User: What chemical problem does this site on ribonuclease VapC, from a Flavobacteriales bacterium, pose for a nanobody?

Target: MRNERVAIDTNILLYILGGDKSAHELLKGREVVASAMVRMEAMVYHGADEDHLVQVQRFLDRCALEEIHRSIQDRAVDLRLRYKLKLPDAVIAGTALHLGIPLITADKVFSKLKPEVELVLYAK

Starting nanobody: DVQLQESGGGLVQAGGSLRLSCAASGSVSDISVMGWWRQAPGKEREFVARINRSGSILLADSVKGRFTISIDSAENTLALQMNRLKPEDTAVYYCFASARASYWGQGTQVTVSS

Model: The site spans helices and loops, mixing acids (D74, D78, E116, E118) with bases (R75, R82, K114) and nonpolar patches (L97, P115). A binder must cover these patches while replacing the water around neighboring, opposite charges. All structures and changes in binding here come from computer prediction, with no laboratory measurement. Numbering is sequential along each chain, rather than by an antibody scheme.

User: Every swap is in the nanobody and builds on the incumbent, the best design so far. What about S32M, R50G and R100K together? S32 hydrogen-bonds to target R75 and the L97 backbone, R50 bonds to the K114 backbone and touches P115, and R100 grazes S71, D74 and R75.

Model: Predicted affinity decreases sharply, and no reliable pose emerges. Losing two hydrogen-bonding side chains may be responsible, but the swaps cannot be judged separately.

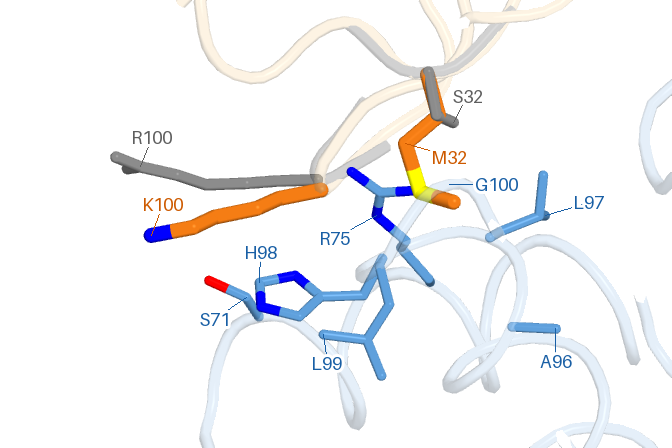
R100K and S32M overlaid on the earlier pose near target S71, R75 and L97, with old side chains gray, new ones orange and target residues blue. Throughout, dashed lines are the polar contacts of just the one model drawn; a bond that most other predictions lack is treated as absent in the text.

User: How about V33K, R50Q and L58W? V33 rests against target E116, R50 holds the K114 backbone, and L58 leans on K114.

Model: This variant underperforms badly in silico, with no credible placement. Added bulk or the missing arginine could each disturb the fit along that target loop.

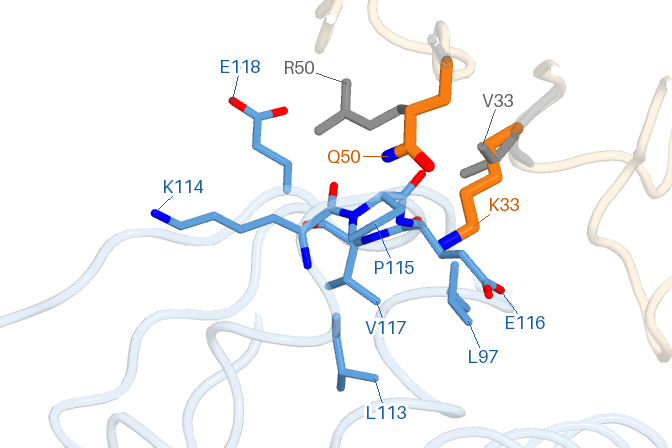
V33K and R50Q overlaid on the earlier pose near target K114, P115 and E116.

User: And S56R, in CDR2? The serine only brushes target E118.

Model: Predicted affinity increases, making this the incumbent. R56 lies against target E118 and forms a salt bridge with it, while binder R100 settles against target S71. Arginine probably supplies the reach and positive charge that serine lacks.

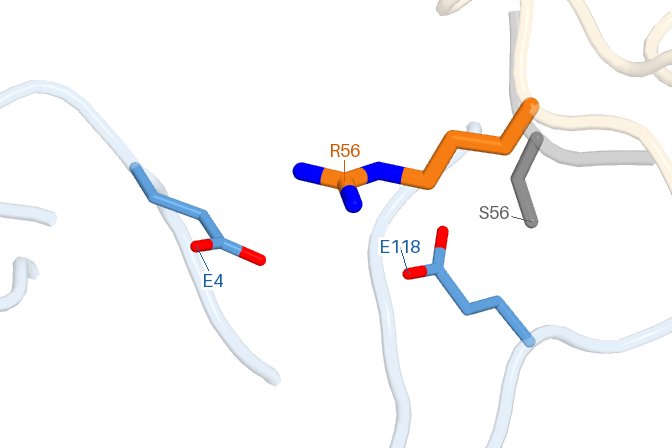
S56R beside target E4 and E118.

User: What does R100L do in CDR3? The arginine now touches target S71 and forms a salt bridge with D74.

Model: It underperforms by a wide margin in silico, and the pose becomes uncertain. Leucine cannot pair with an acid, so it likely suits this polar helix face poorly.

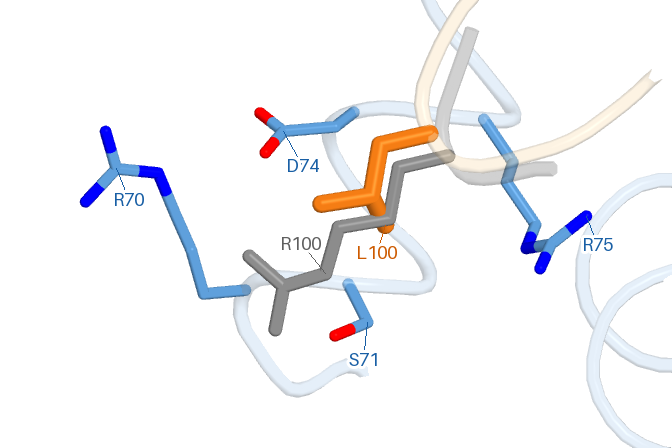
R100L beside target S71, D74 and R75.

User: N52 in CDR2 hydrogen-bonds to target E118. How does N52Y fare?

Model: Predicted affinity decreases steeply, without a dependable pose. Tyrosine can also donate a hydrogen bond, but its ring may be too large here.

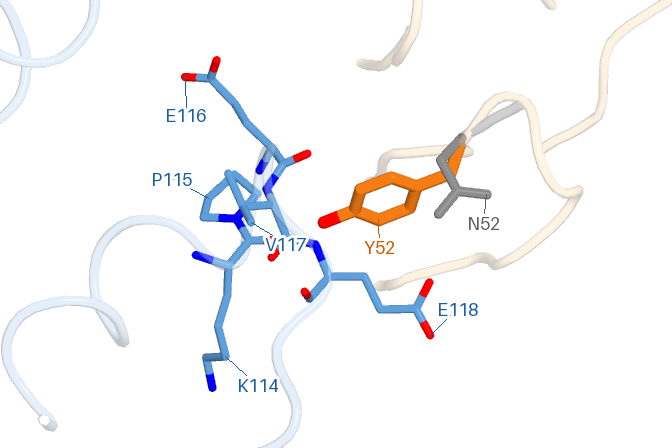
N52Y overlaid on the earlier pose near target E116, V117 and E118.

User: What about N52R, L58F and F96R? The original residues contact target E118, K114 and E116, respectively.

Model: The trio heavily underperforms in silico and finds no convincing pose. Arginines near glutamates look complementary, but crowding may outweigh charge. No single swap can be blamed.

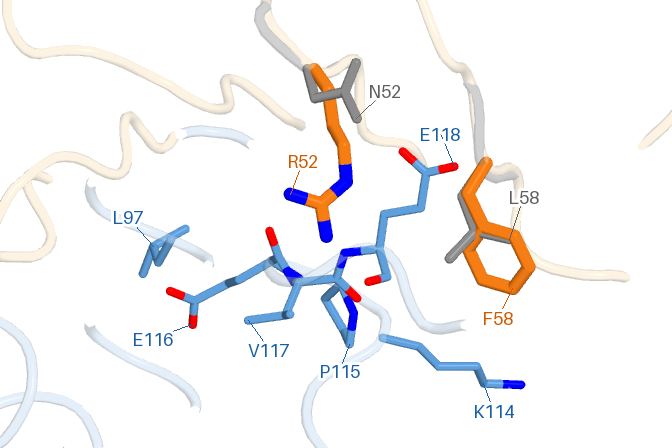
N52R and L58F overlaid on the earlier pose near target K114, E116 and E118.

User: S98 in CDR3 hydrogen-bonds to target E116. What happens with S98G?

Model: There is a large decrease in predicted affinity, and docking is unresolved. Glycine removes the polar side chain and may also loosen the loop.

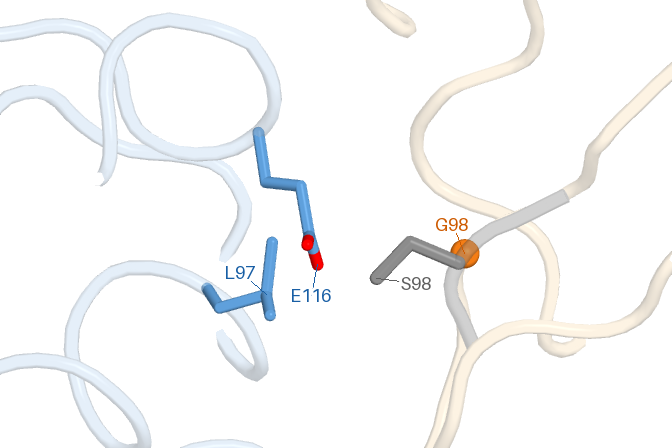
S98G overlaid on the earlier pose near target L97 and E116.

User: And S98N, replacing that same partner of target E116?

Model: It strongly outperforms the incumbent in silico and takes its place. N98 hydrogen-bonds to target R75 and D78 and touches L97. An amide both donates and accepts hydrogen bonds, which plausibly suits this base and acid pair. The interface also shifts: binder N52 gains a bond to the target G100 backbone and S32 meets H98, while binder V33 leaves target E116 and A99 loses its backbone bond to R75.

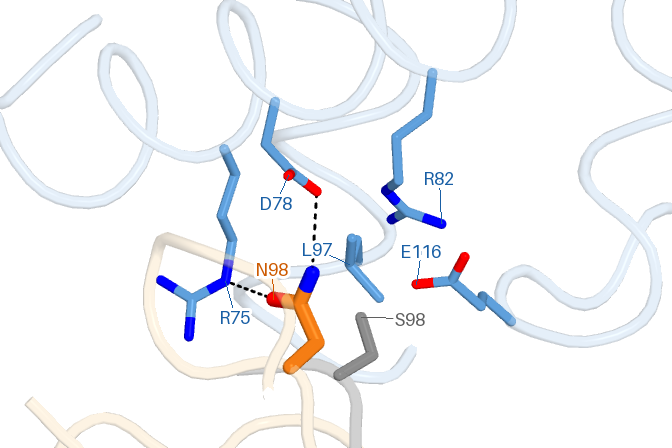
S98N among target R75, D78, L97 and E116.

User: A101 in CDR3 scarcely reaches target D78. What does A101R do?

Model: Predicted affinity is essentially unchanged, so the incumbent stays. R101 rests against target D78 without a salt bridge. Binder R100 and S102 gain backbone hydrogen bonds, but S102 loses its earlier bond to target D78 and S54 its bond to L99, so the changes may cancel.

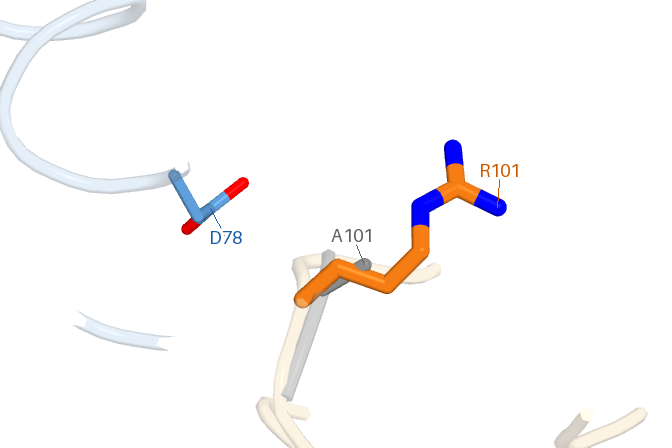
A101R beside target D78.

User: What about R53K in CDR2? R53 bonds to the target H98 backbone and touches L99, close to the like-charged R75.

Model: The variant underperforms in silico. K53 keeps both contacts, adds target G100 and avoids R75. However, binder S32, N52 and S54 lose contacts with target H98, G100 and L99, respectively. Arginine may support this local network enough to offset the repulsion.

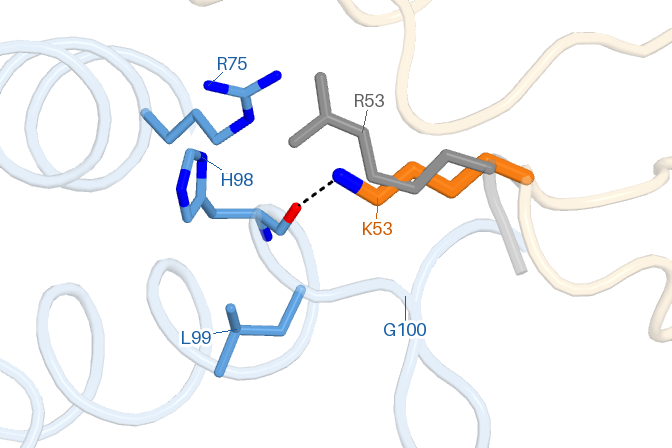
R53K near target R75, H98, L99 and G100.

User: N98 bonds to target R75 and D78 and touches L97. How does N98L do?

Model: Predicted affinity decreases greatly, leaving no trustworthy pose. Leucine is similar in size, which suggests that asparagine's polarity matters between these charges.

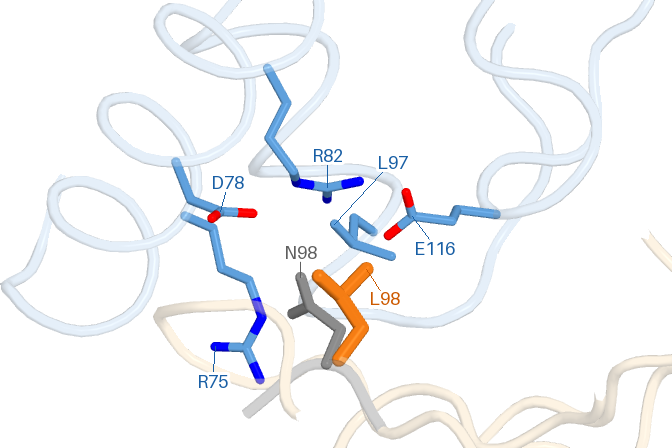
N98L overlaid on the earlier pose near target R75, D78 and L97.

User: And S32Q in CDR1? S32 bonds to target R75 and the L97 backbone and touches H98.

Model: It underperforms severely in silico. Q32 loses all three contacts and meets target G100 instead, displacing or at least replacing binder N52 there. New contacts with target K114 and R75 elsewhere do not compensate. Glutamine is probably too long for serine's close bonds.

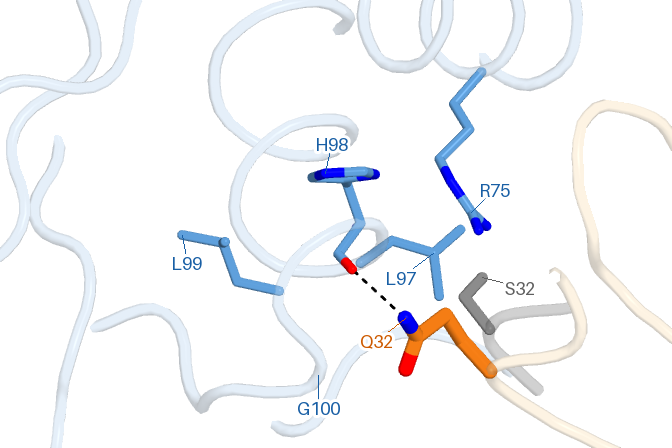
S32Q near target R75, L97, H98 and G100.

User: What of S32D, N52R and S54Y? S32 has those same contacts, N52 bonds to the target G100 backbone, and S54 to the L99 and G100 backbones.

Model: Predicted affinity decreases drastically, and no pose is well supported. Three small, neutral backbone partners become charged or bulky, a plausible mismatch, though their individual effects are unknown.

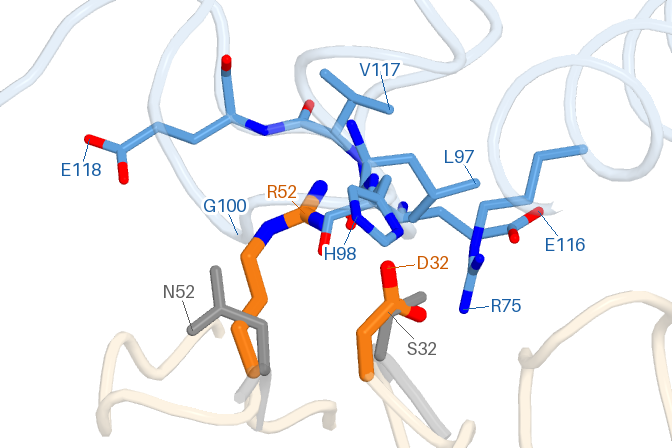
S32D and N52R overlaid on the earlier pose near target R75, L97 and G100.

User: S102 in CDR3 hydrogen-bonds to target D78 and R82 and nestles against R82. What does S102Y do?

Model: The variant substantially underperforms in silico, with its placement in doubt. The ring likely takes too much room beside the helix.

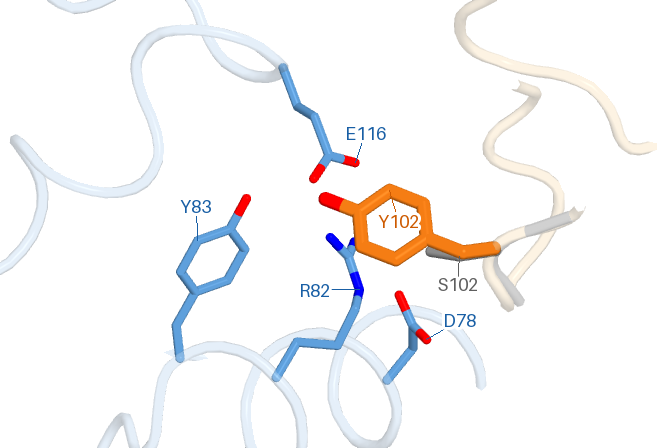
S102Y overlaid on the earlier pose near target D78 and R82.

User: And S102R, facing the same target D78 and R82?

Model: Predicted affinity again decreases sharply, with no settled pose. Any attraction to D78 may be outweighed by bulk and repulsion from R82.

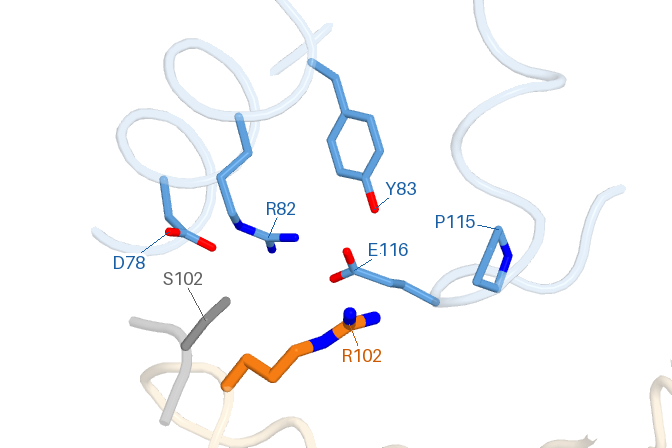
S102R near target D78, R82 and E116.

User: How about S102G, removing the side chain that meets those two residues?

Model: It underperforms markedly in silico. G102 hardly contacts either, and binder N52 and R53 lose their hold on target G100 and L99. Some side chain seems necessary to seat the loop.

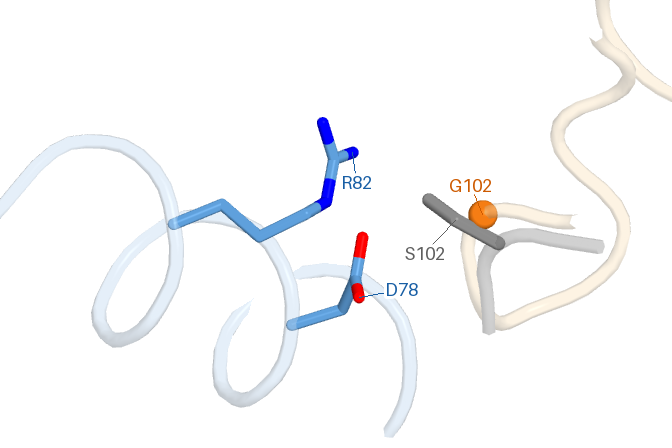
S102G beside target D78 and R82.

User: What about S102D, putting an acid by that target pair?

Model: The decrease in predicted affinity is large, and the complex has no clear arrangement. Aspartate could attract R82 but would probably repel D78.

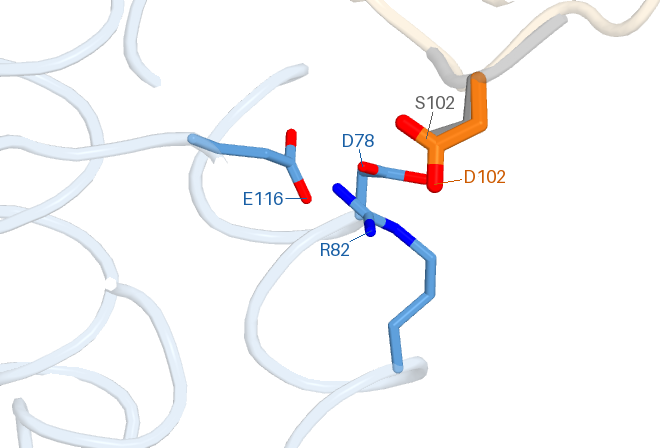
S102D overlaid on the earlier pose near target D78, R82 and E116.

User: How do R53K, R56S and N98D fare together? R53 contacts target H98 and L99, R56 now pairs with both E4 and E118, and N98 bonds to R75 and D78.

Model: They underperform greatly in silico, giving no reliable pose. R53K is unfavorable alone, R56S undoes an earlier gain, and D98 might repel target D78, so all three may contribute.

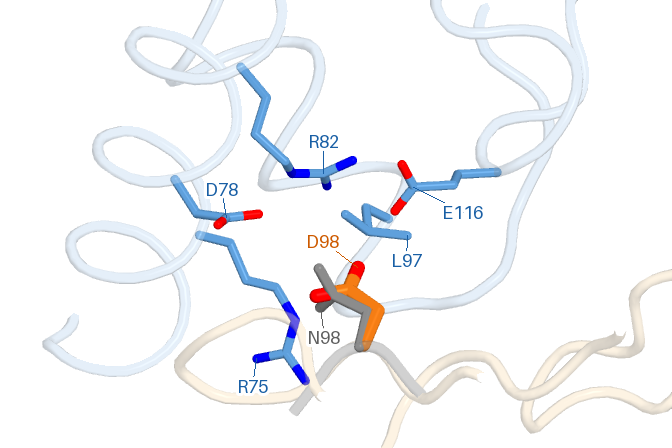
N98D overlaid on the earlier pose near target R75, D78 and R82.

User: And L58G, A101R and S102A? L58 skims target K114 and P115, A101 grazes D78, and S102 bonds to D78 and R82.

Model: Predicted affinity increases, and this becomes the incumbent. G58 has no lasting target contact, R101 lies against target D78, and A102 touches R82 while bonding to D78 through its own backbone. Binder R50 trades a backbone bond at target P115 for one at K114 and gains contact with E116 and E118, while N98 loses its bond to R75.

Alanine may be just large enough to seat the loop, and removing leucine may free R50. A101R alone is neutral, but none of the three can be credited individually.

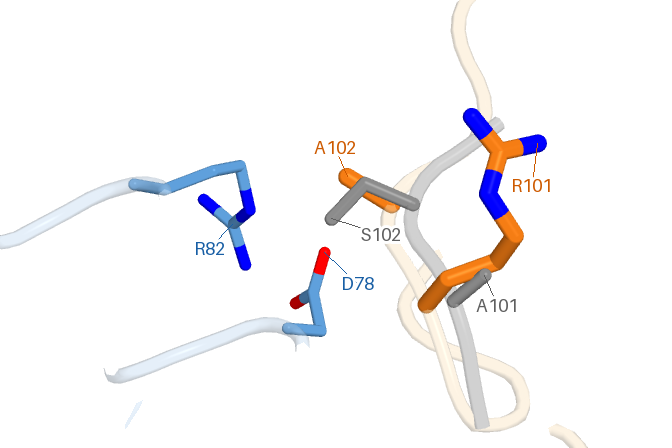
S102A and A101R beside target D78 and R82.

User: Which design is best overall?

Model: That last variant, carrying S56R, L58G, S98N, A101R and S102A. It far outperforms the starting nanobody in silico, with a confidently predicted interface.

Final nanobody: DVQLQESGGGLVQAGGSLRLSCAASGSVSDISVMGWWRQAPGKEREFVARINRSGRIGLADSVKGRFTISIDSAENTLALQMNRLKPEDTAVYYCFANARRAYWGQGTQVTVSS

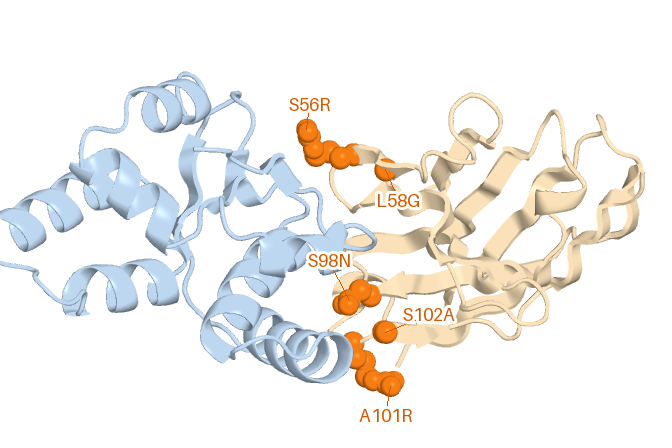
The whole final complex, with the target pale blue, the binder pale orange and side chains that differ from the start as orange spheres.

User: What does this target want from a binder?

Model: The predictions favor arginines where they can reach exposed acids: binder R56 for target E4 and E118, and R100 for D74. They also prefer arginine to lysine at binder 53. At 98 they favor a neutral amide, which in the final design bonds to target D78 and E116.

Compact polar side chains suit binder 32, 52 and 54, which hydrogen-bond to the target backbone from L97 to G100. Binder 102, beside target D78 and R82, appears to need a small, neutral side chain, either serine or, alongside the accompanying swaps, alanine. Binder W37, F47, R50 and F96 cover target P115 and E116, though none is tested alone.

The predictions disfavor longer or bulkier residues at binder 32 and 52, leucine at 98 or 100, glycine at 98 or 102, and bulk or charge at 102.